# Nanobody replacements against a ParE-like toxin domain-containing protein

Target, a ParE-like toxin domain-containing protein: MNVKFNNAPLWITEKALALLSQFSNSRVIPRRVKNKPLLTLRVNKRWHLLSHNGGKDWQLLTHNDYRNIITQQPEAK

Starting nanobody, numbered sequentially: QLQLVESGGGLVQAGGSMRLSCAASRNLDHYNVGWHRQAPGKQRELVAKIFDDVILYADSVKGRFTISRDNTKNTVYLQMNSLKVEDTAVYYCAAYDITSGKRYWGQGTQVTVSS

Computed backbone of the complex, before any changes:
């Protein structure tokens, strides 16, 4: 699985990788974005992980970038 | 307690390839391991990280660099292809212990890409 970190601070990238390892080991279940084919994991209040392909690849986003993406993805494909 | 030793740096022509190695004194199973680089006059930047099956690349190296590890040798590699002059930097191996939060650094290895 690959992660795009989008210039996140190092301590955020380290927490994100640990969280994704927990997902890979089935220790955490990602939330599905309502009415979208998107999975998300919350790193903290300001940083989120988003997957467009069922958890195979992820991107690490600020809250603002996350919101912009989820409001622009109208279709479930 | 964890010791990291980088090797494989040197001089290479632009467009060439080079492989860096980071040998660890212990098993790396519970560590985020990665490569950072620092060019003269610039801040140290993350290049790539690996933890279990999770891999992260900086945008500037994606598609050109590949991080991998050999669990039998406690070693993490950075394969660098299609090298550019802007890849010139000291490359540092770093390991982050997810349980203690402690980070360990290698001594660094110089990579110089000539045009």
């Amino acid at each position: 699985m690959n992660v795009k970190f989008n210039n996140a601070p190092l301590w955020i990238t380290e927490k994100a990788l640990a969280l994704l390892s927990q997902f890979s080991n089935s220790r955490v279940i990602p939330r599905r974005v309502k009415n979208k084919p998107l999975l998300t994991l919350r790193v903290n209040k300001r940083w989120h992980l988003l997957s467009h392909n069922g958890g195979k690849d992820w991107q690490l986003l600020t809250h603002n970038d996350y919101r912009n993406i989820i409001t622009q993805q109208p279709e479930a494909k | 307690q964890l010791q990291l030793v980088e090797s494989g740096g040197g001089l290479v022509q632009a467009g060439g390839s080079m492989r860096l190695s980071c040998a660890a004194s212990r098993n790396l199973d519970h560590y985020n391991v990665g490569w950072h680089r620092q060019a003269p006059g610039k801040q140290r930047e993350l290049v790539a990280k690996i933890f279990d099956d999770v891999i992260l690349y900086a945008d500037s190296v994606k598609g050109r660099f590949t991080i991998s590890r050999d669990n039998t040798k406690n070693t993490v590699y950075l394969q660098m292809n299609s090298l550019k002059v802007e890849d010139t930097a000291v490359y540092y191996c770093a390991a982050y212990d997810i349980t203690s939060g402690k980070r360990y650094w290698g001594q660094g290895t110089q990579v110089t890409v000539s045009s």

All structures and binding effects are computed predictions that experiments would have to confirm.

## F51Y and Y96N

Binder F51 in CDR2 lay against L17, A18 and S21 of the target helix, and Y96 in CDR3 touched target E14. The mutant ranked lower than the starting design and could not be placed reliably. An added hydroxyl beside L17 or the lost ring at 96 may have been unfavorable.

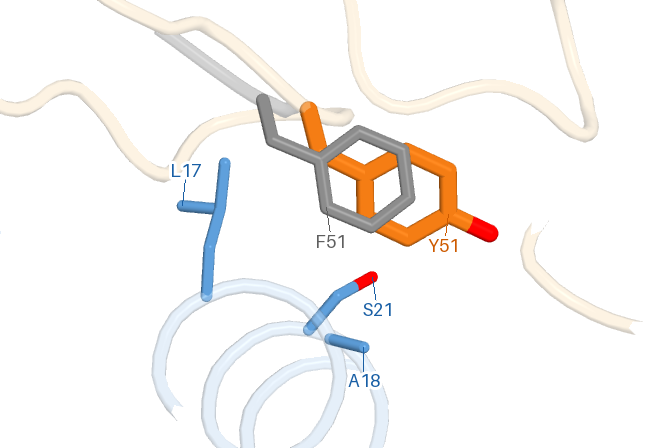
F51Y near target L17, A18 and S21, with the old side chain gray, the new one orange and target residues blue. The close-ups each come from a single predicted structure, whose polar contacts are dashed; some don't hold up in repeat predictions, and the text doesn't count them.

## D52E and K102A

Binder D52 in CDR2 hydrogen-bonded to target S21, while K102 in CDR3 had no lasting contact. Predicted affinity was essentially unchanged, and the parent was kept. The longer E52 bonded to both target S21 and N25, without evident net benefit.

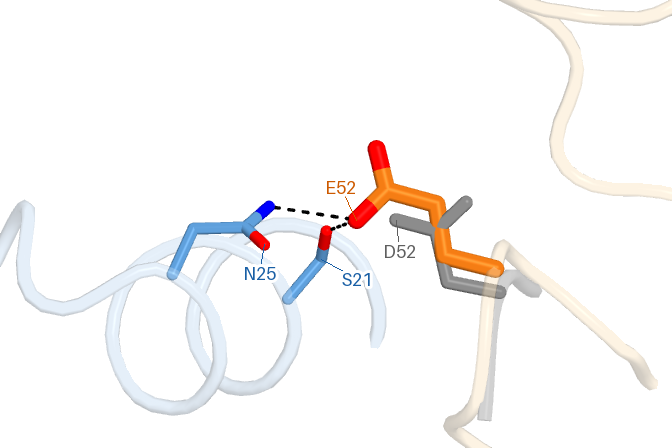
D52E with target S21 and N25.

## V54I, L56Y and R103S

In CDR2, V54 touched target M1, L17 and L20, and L56 sat among target V3, F5, T13 and L17. R103 in CDR3 met target L10 and formed a salt bridge with E14. This mutant ranked lower, and its binding geometry was uncertain. Tyrosine may have crowded the largely nonpolar site around 56, and serine could not supply arginine's charge.

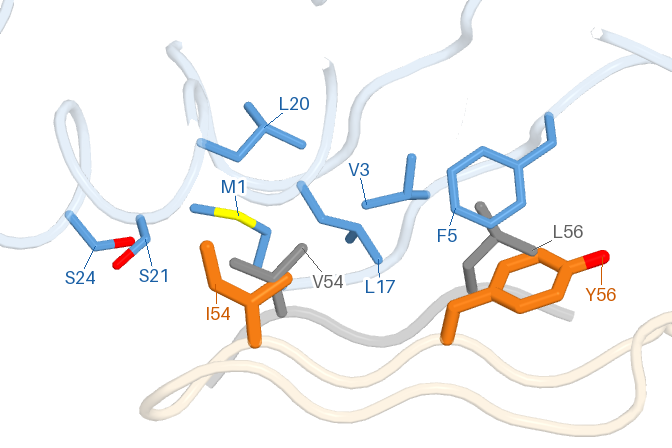
V54I and L56Y among target M1, V3, F5, L17 and L20.

## K49S, F51N and L56V

K49 in CDR2 touched target L10 and L17 and paired with E14, while binder F51 and L56 also covered L17. Predicted affinity fell. No dependable pose emerged, but all three replacements shortened side chains and probably reduced hydrophobic coverage of the helix.

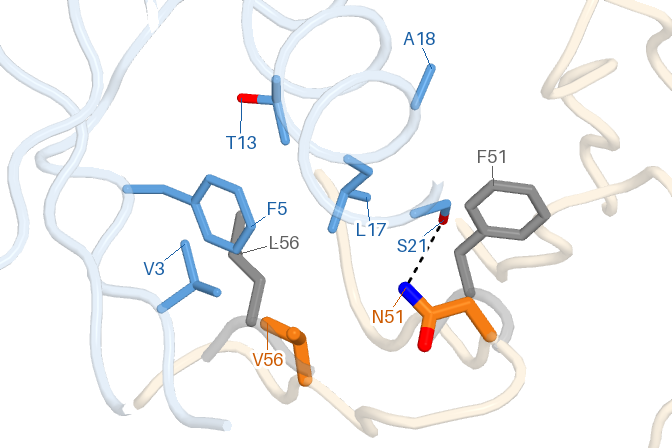
L56V and F51N near target V3, F5, T13, L17 and S21.

## N32Q, I55K and Y96W

N32 in CDR1 touched target L17, I55 in CDR2 made backbone hydrogen bonds with target M1 and V3, and binder Y96 rested against target E14. The mutant ranked far higher and became the parent.

Binder Q32 kept the L17 contact, reached target E14 and hydrogen-bonded to its backbone. K55 preserved the backbone pairing, and W96 stayed against E14. Binder K49 traded its salt bridge for a hydrogen bond to target T13. Glutamine's extra reach plausibly helped, although no replacement was tested alone.

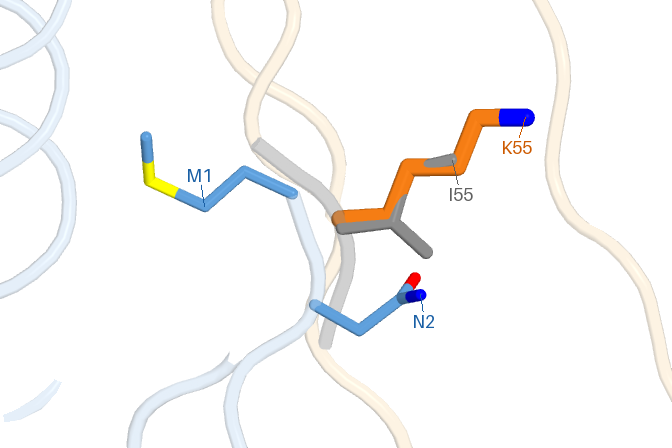
I55K beside target M1 and N2.

## L56R, A58L and W96M

L56 and A58 in CDR2 both contacted target F5, and binder W96 met target E14. Predicted affinity fell sharply, with no reliable model of the complex. A charge in the hydrophobic site at 56 was a likely liability, though added bulk at 58 or the lost ring at 96 could also have mattered.

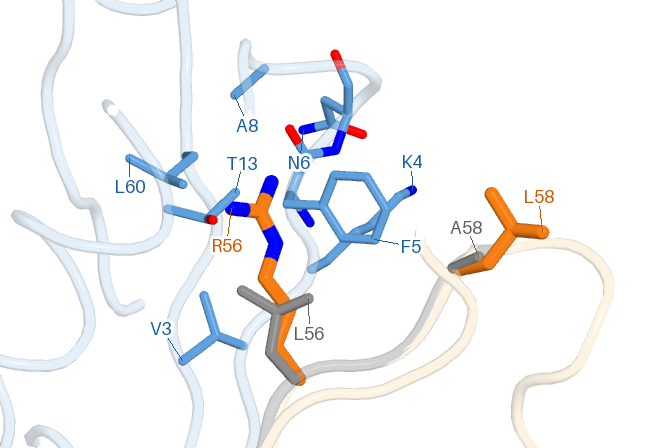
L56R and A58L laid onto the parent's pose, near target V3, F5 and T13.

## Q32K, D52Y and Y57L

Binder Q32 hydrogen-bonded to the target E14 backbone and D52 to target S21, while Y57 in CDR2 paired backbones with target V3. The mutant ranked far below the parent. Its contacts could not be assigned, but lysine and tyrosine may have been poor substitutes in the side-chain hydrogen bonds.

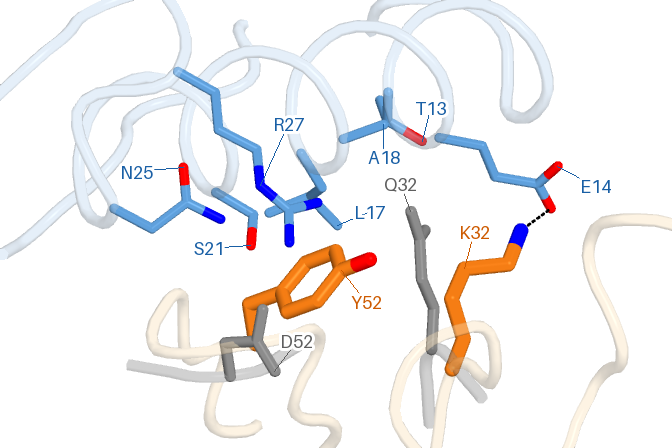
Q32K and D52Y with target E14, L17, S21 and N25.

## D52Y and D53N

Binder D52 bonded to target S21, and its CDR2 neighbor D53 bonded to target S24 and the M1 backbone. Predicted affinity fell steeply, and the pose was unresolved. A second loss involving D52Y suggested that a bulky ring fitted poorly there, although this mutant also removed both negative charges.

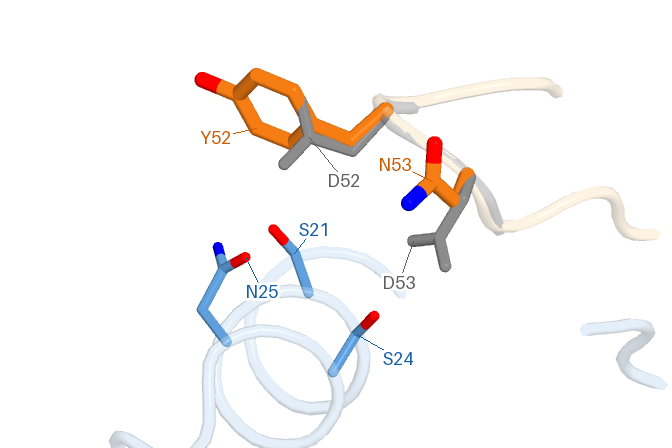
D52Y and D53N laid onto the parent's pose, beside target S21, S24 and N25.

## K49Q, V54W and R103N

Binder K49 contacted target T13 and L17, V54 touched target M1 and L20, and R103 paired with target E14. The mutant ranked much lower and lacked a trustworthy pose. Tryptophan may have been too large at 54, and removing two positive charges near E14 may have added to the cost.

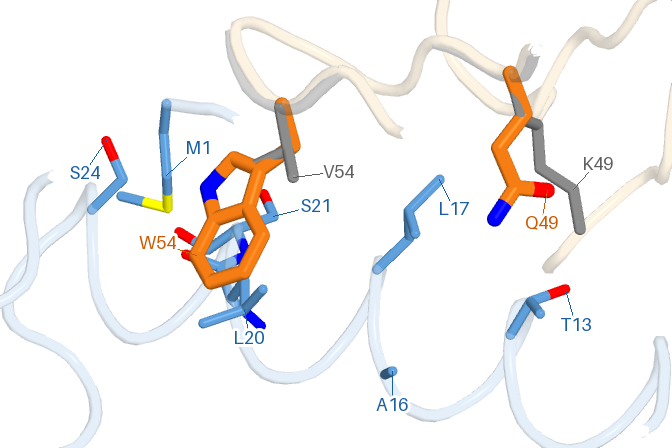
V54W and K49Q laid onto the parent's pose, near target M1, T13, L17 and L20.

## Q32K, F51Y and K55W

Binder Q32 and F51 both touched target L17, while K55 paired with the backbone of target M1 and V3. A large fall in predicted affinity followed, leaving no well-defined complex. Q32K and F51Y had each appeared in a lower-ranked mutant, which cast suspicion on both without clearing K55W.

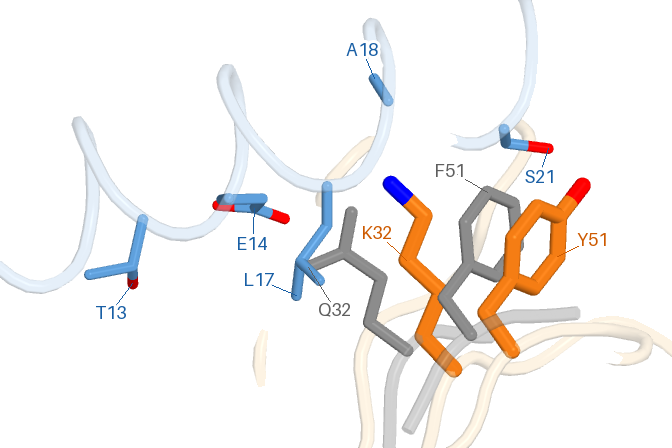
F51Y and Q32K with target T13, E14, L17, A18 and S21.

## L28I and V54I

L28 in CDR1 had no persistent target contact, and binder V54 lay against target M1 and L20. Predicted affinity rose, and both replacements were carried forward.

Binder I28 remained off the interface, whereas I54 additionally reached target L17 and S21. Binder F51 lost contact with target A18, and D53 lost its bond to target S24. Isoleucine's extra carbon probably filled space against the helix, though an indirect effect of I28 was not excluded. The earlier loss involving V54I therefore more likely reflected L56Y or R103S.

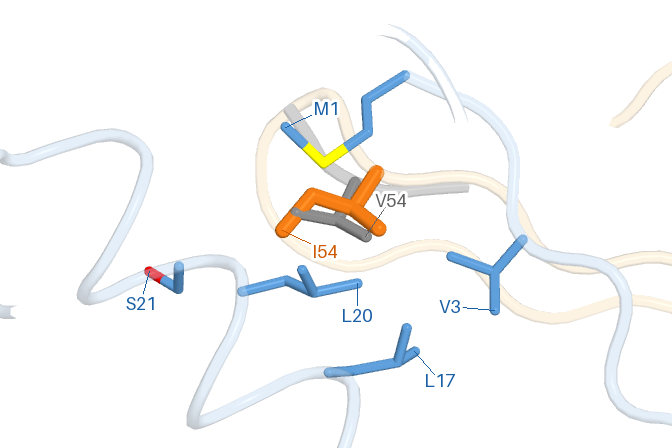
V54I among target M1, V3, L17, L20 and S21.

## K49Y and W96K

Binder K49 bonded to target T13 and touched L17, and W96 lay against target E14. The mutant ranked far lower than its parent.

Y49 contacted target L10 and L17 and hydrogen-bonded to E14, with which K96 formed a salt bridge. However, binder D53 and Y57 lost their backbone bonds to target M1 and V3. The new helix contacts may have come at the expense of strand pairing.

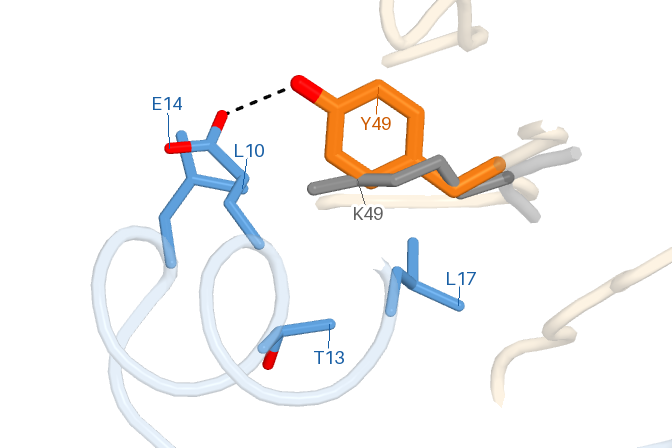
K49Y with target L10, T13, E14 and L17.

## K49E and I54L

Binder K49 hydrogen-bonded to target T13, and I54 nestled among target M1, L17, L20 and S21. Predicted affinity fell greatly, and the binder's placement was uncertain. E49 may have repelled target E14, while leucine's different branching may have fitted less well at 54.

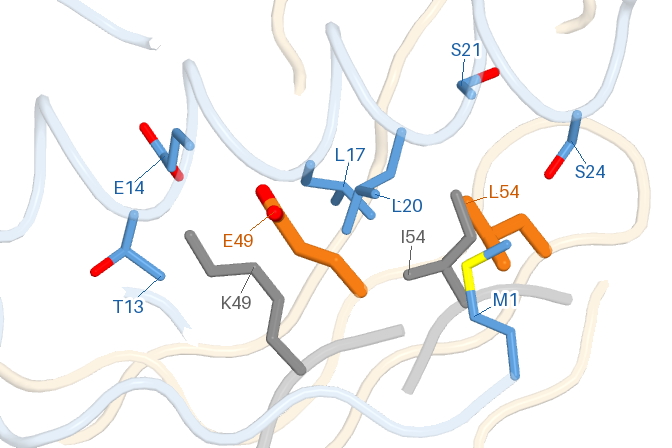
I54L and K49E near target M1, T13, E14, L17 and L20.

## D52S and Y57D

Binder D52 bonded to target S21, and Y57 to the backbone of target V3. This mutant ranked lower. D57 kept the backbone bond, but S52 made no stable contact. Serine was possibly too short to reach S21, although a cost from D57 could not be ruled out.

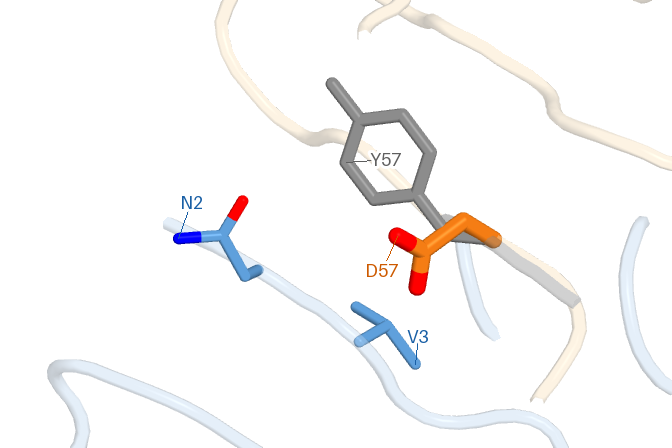
Y57D beside target N2 and V3.

## L56Y and R103L

Binder L56 sat between the target's strand and helix, and R103 touched target L10 and paired with E14. The mutant ranked far lower, with no credible pose. As before, L56Y coincided with removal of the arginine, so possible crowding could not be separated from loss of the salt bridge.

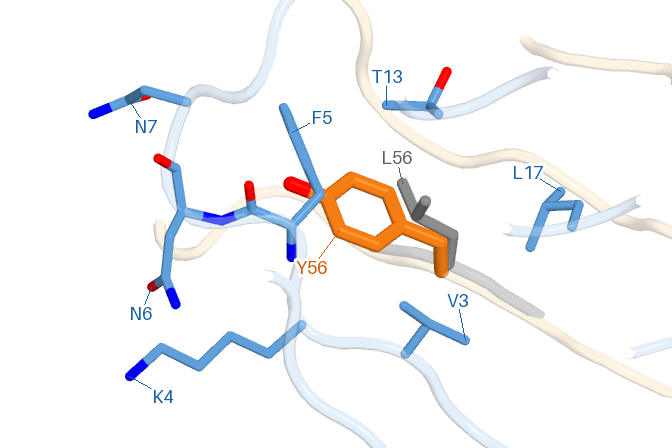
L56Y laid onto the parent's pose, near target V3, F5, T13 and L17.

## D52E and W96F

Binder D52 hydrogen-bonded to target S21, and W96 rested on target E14. Predicted affinity rose greatly, and both replacements were kept.

E52 and F96 retained the same partners, so the contacts did not explain the gain. D52E had been part of a neutral mutant earlier, hinting that the smaller ring at 96 fitted better, but that comparison involved a different parent.

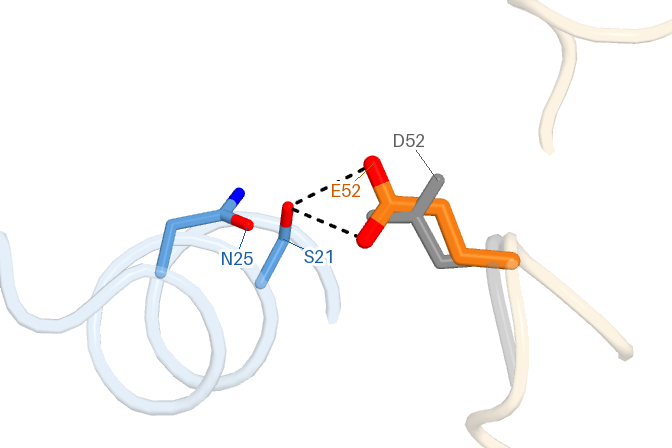
D52E near target S21 and N25.

## Final design

The best design carried L28I, N32Q, D52E, V54I, I55K and Y96F. It ranked far higher than the start, and its interface was predicted with confidence.

Final sequence: QLQLVESGGGLVQAGGSMRLSCAASRNIDHYQVGWHRQAPGKQRELVAKIFEDIKLYADSVKGRFTISRDNTKNTVYLQMNSLKVEDTAVYYCAAFDITSGKRYWGQGTQVTVSS

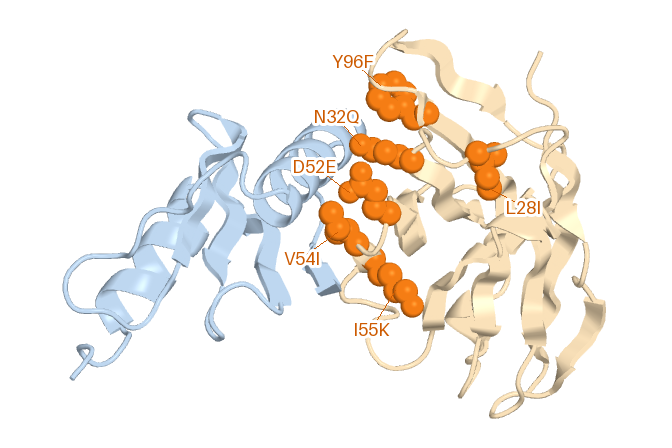
The final complex, with the target pale blue, the binder pale orange and side chains that differ from the start as orange spheres.

## What the target wants from a binder

The predictions favored a binder that paired with the target's N-terminal strand while covering the adjacent helix. The backbones of binder residues 53, 55, 57 and 59 bonded along target M1, V3 and F5. Beside them, F51 and the medium-sized aliphatic I54 and L56 covered the hydrophobic surface around target L17.

Among polar contacts, the favored binder residues were glutamine at 32 for the target E14 backbone, lysine at 49 for target T13, an acidic side chain at 52 for target S21, and arginine at 103 for the charge of E14. An aromatic ring at 96, phenylalanine in the best design, also lay against E14.

The predictions argued against large or charged side chains at binder 56, tryptophan at 54, tyrosine at 51 or 52, lysine at 32, a nonaromatic residue at 96, and removal of the positive charge at 49 or 103. Every mutant combined replacements, so these single-position preferences remain inferences.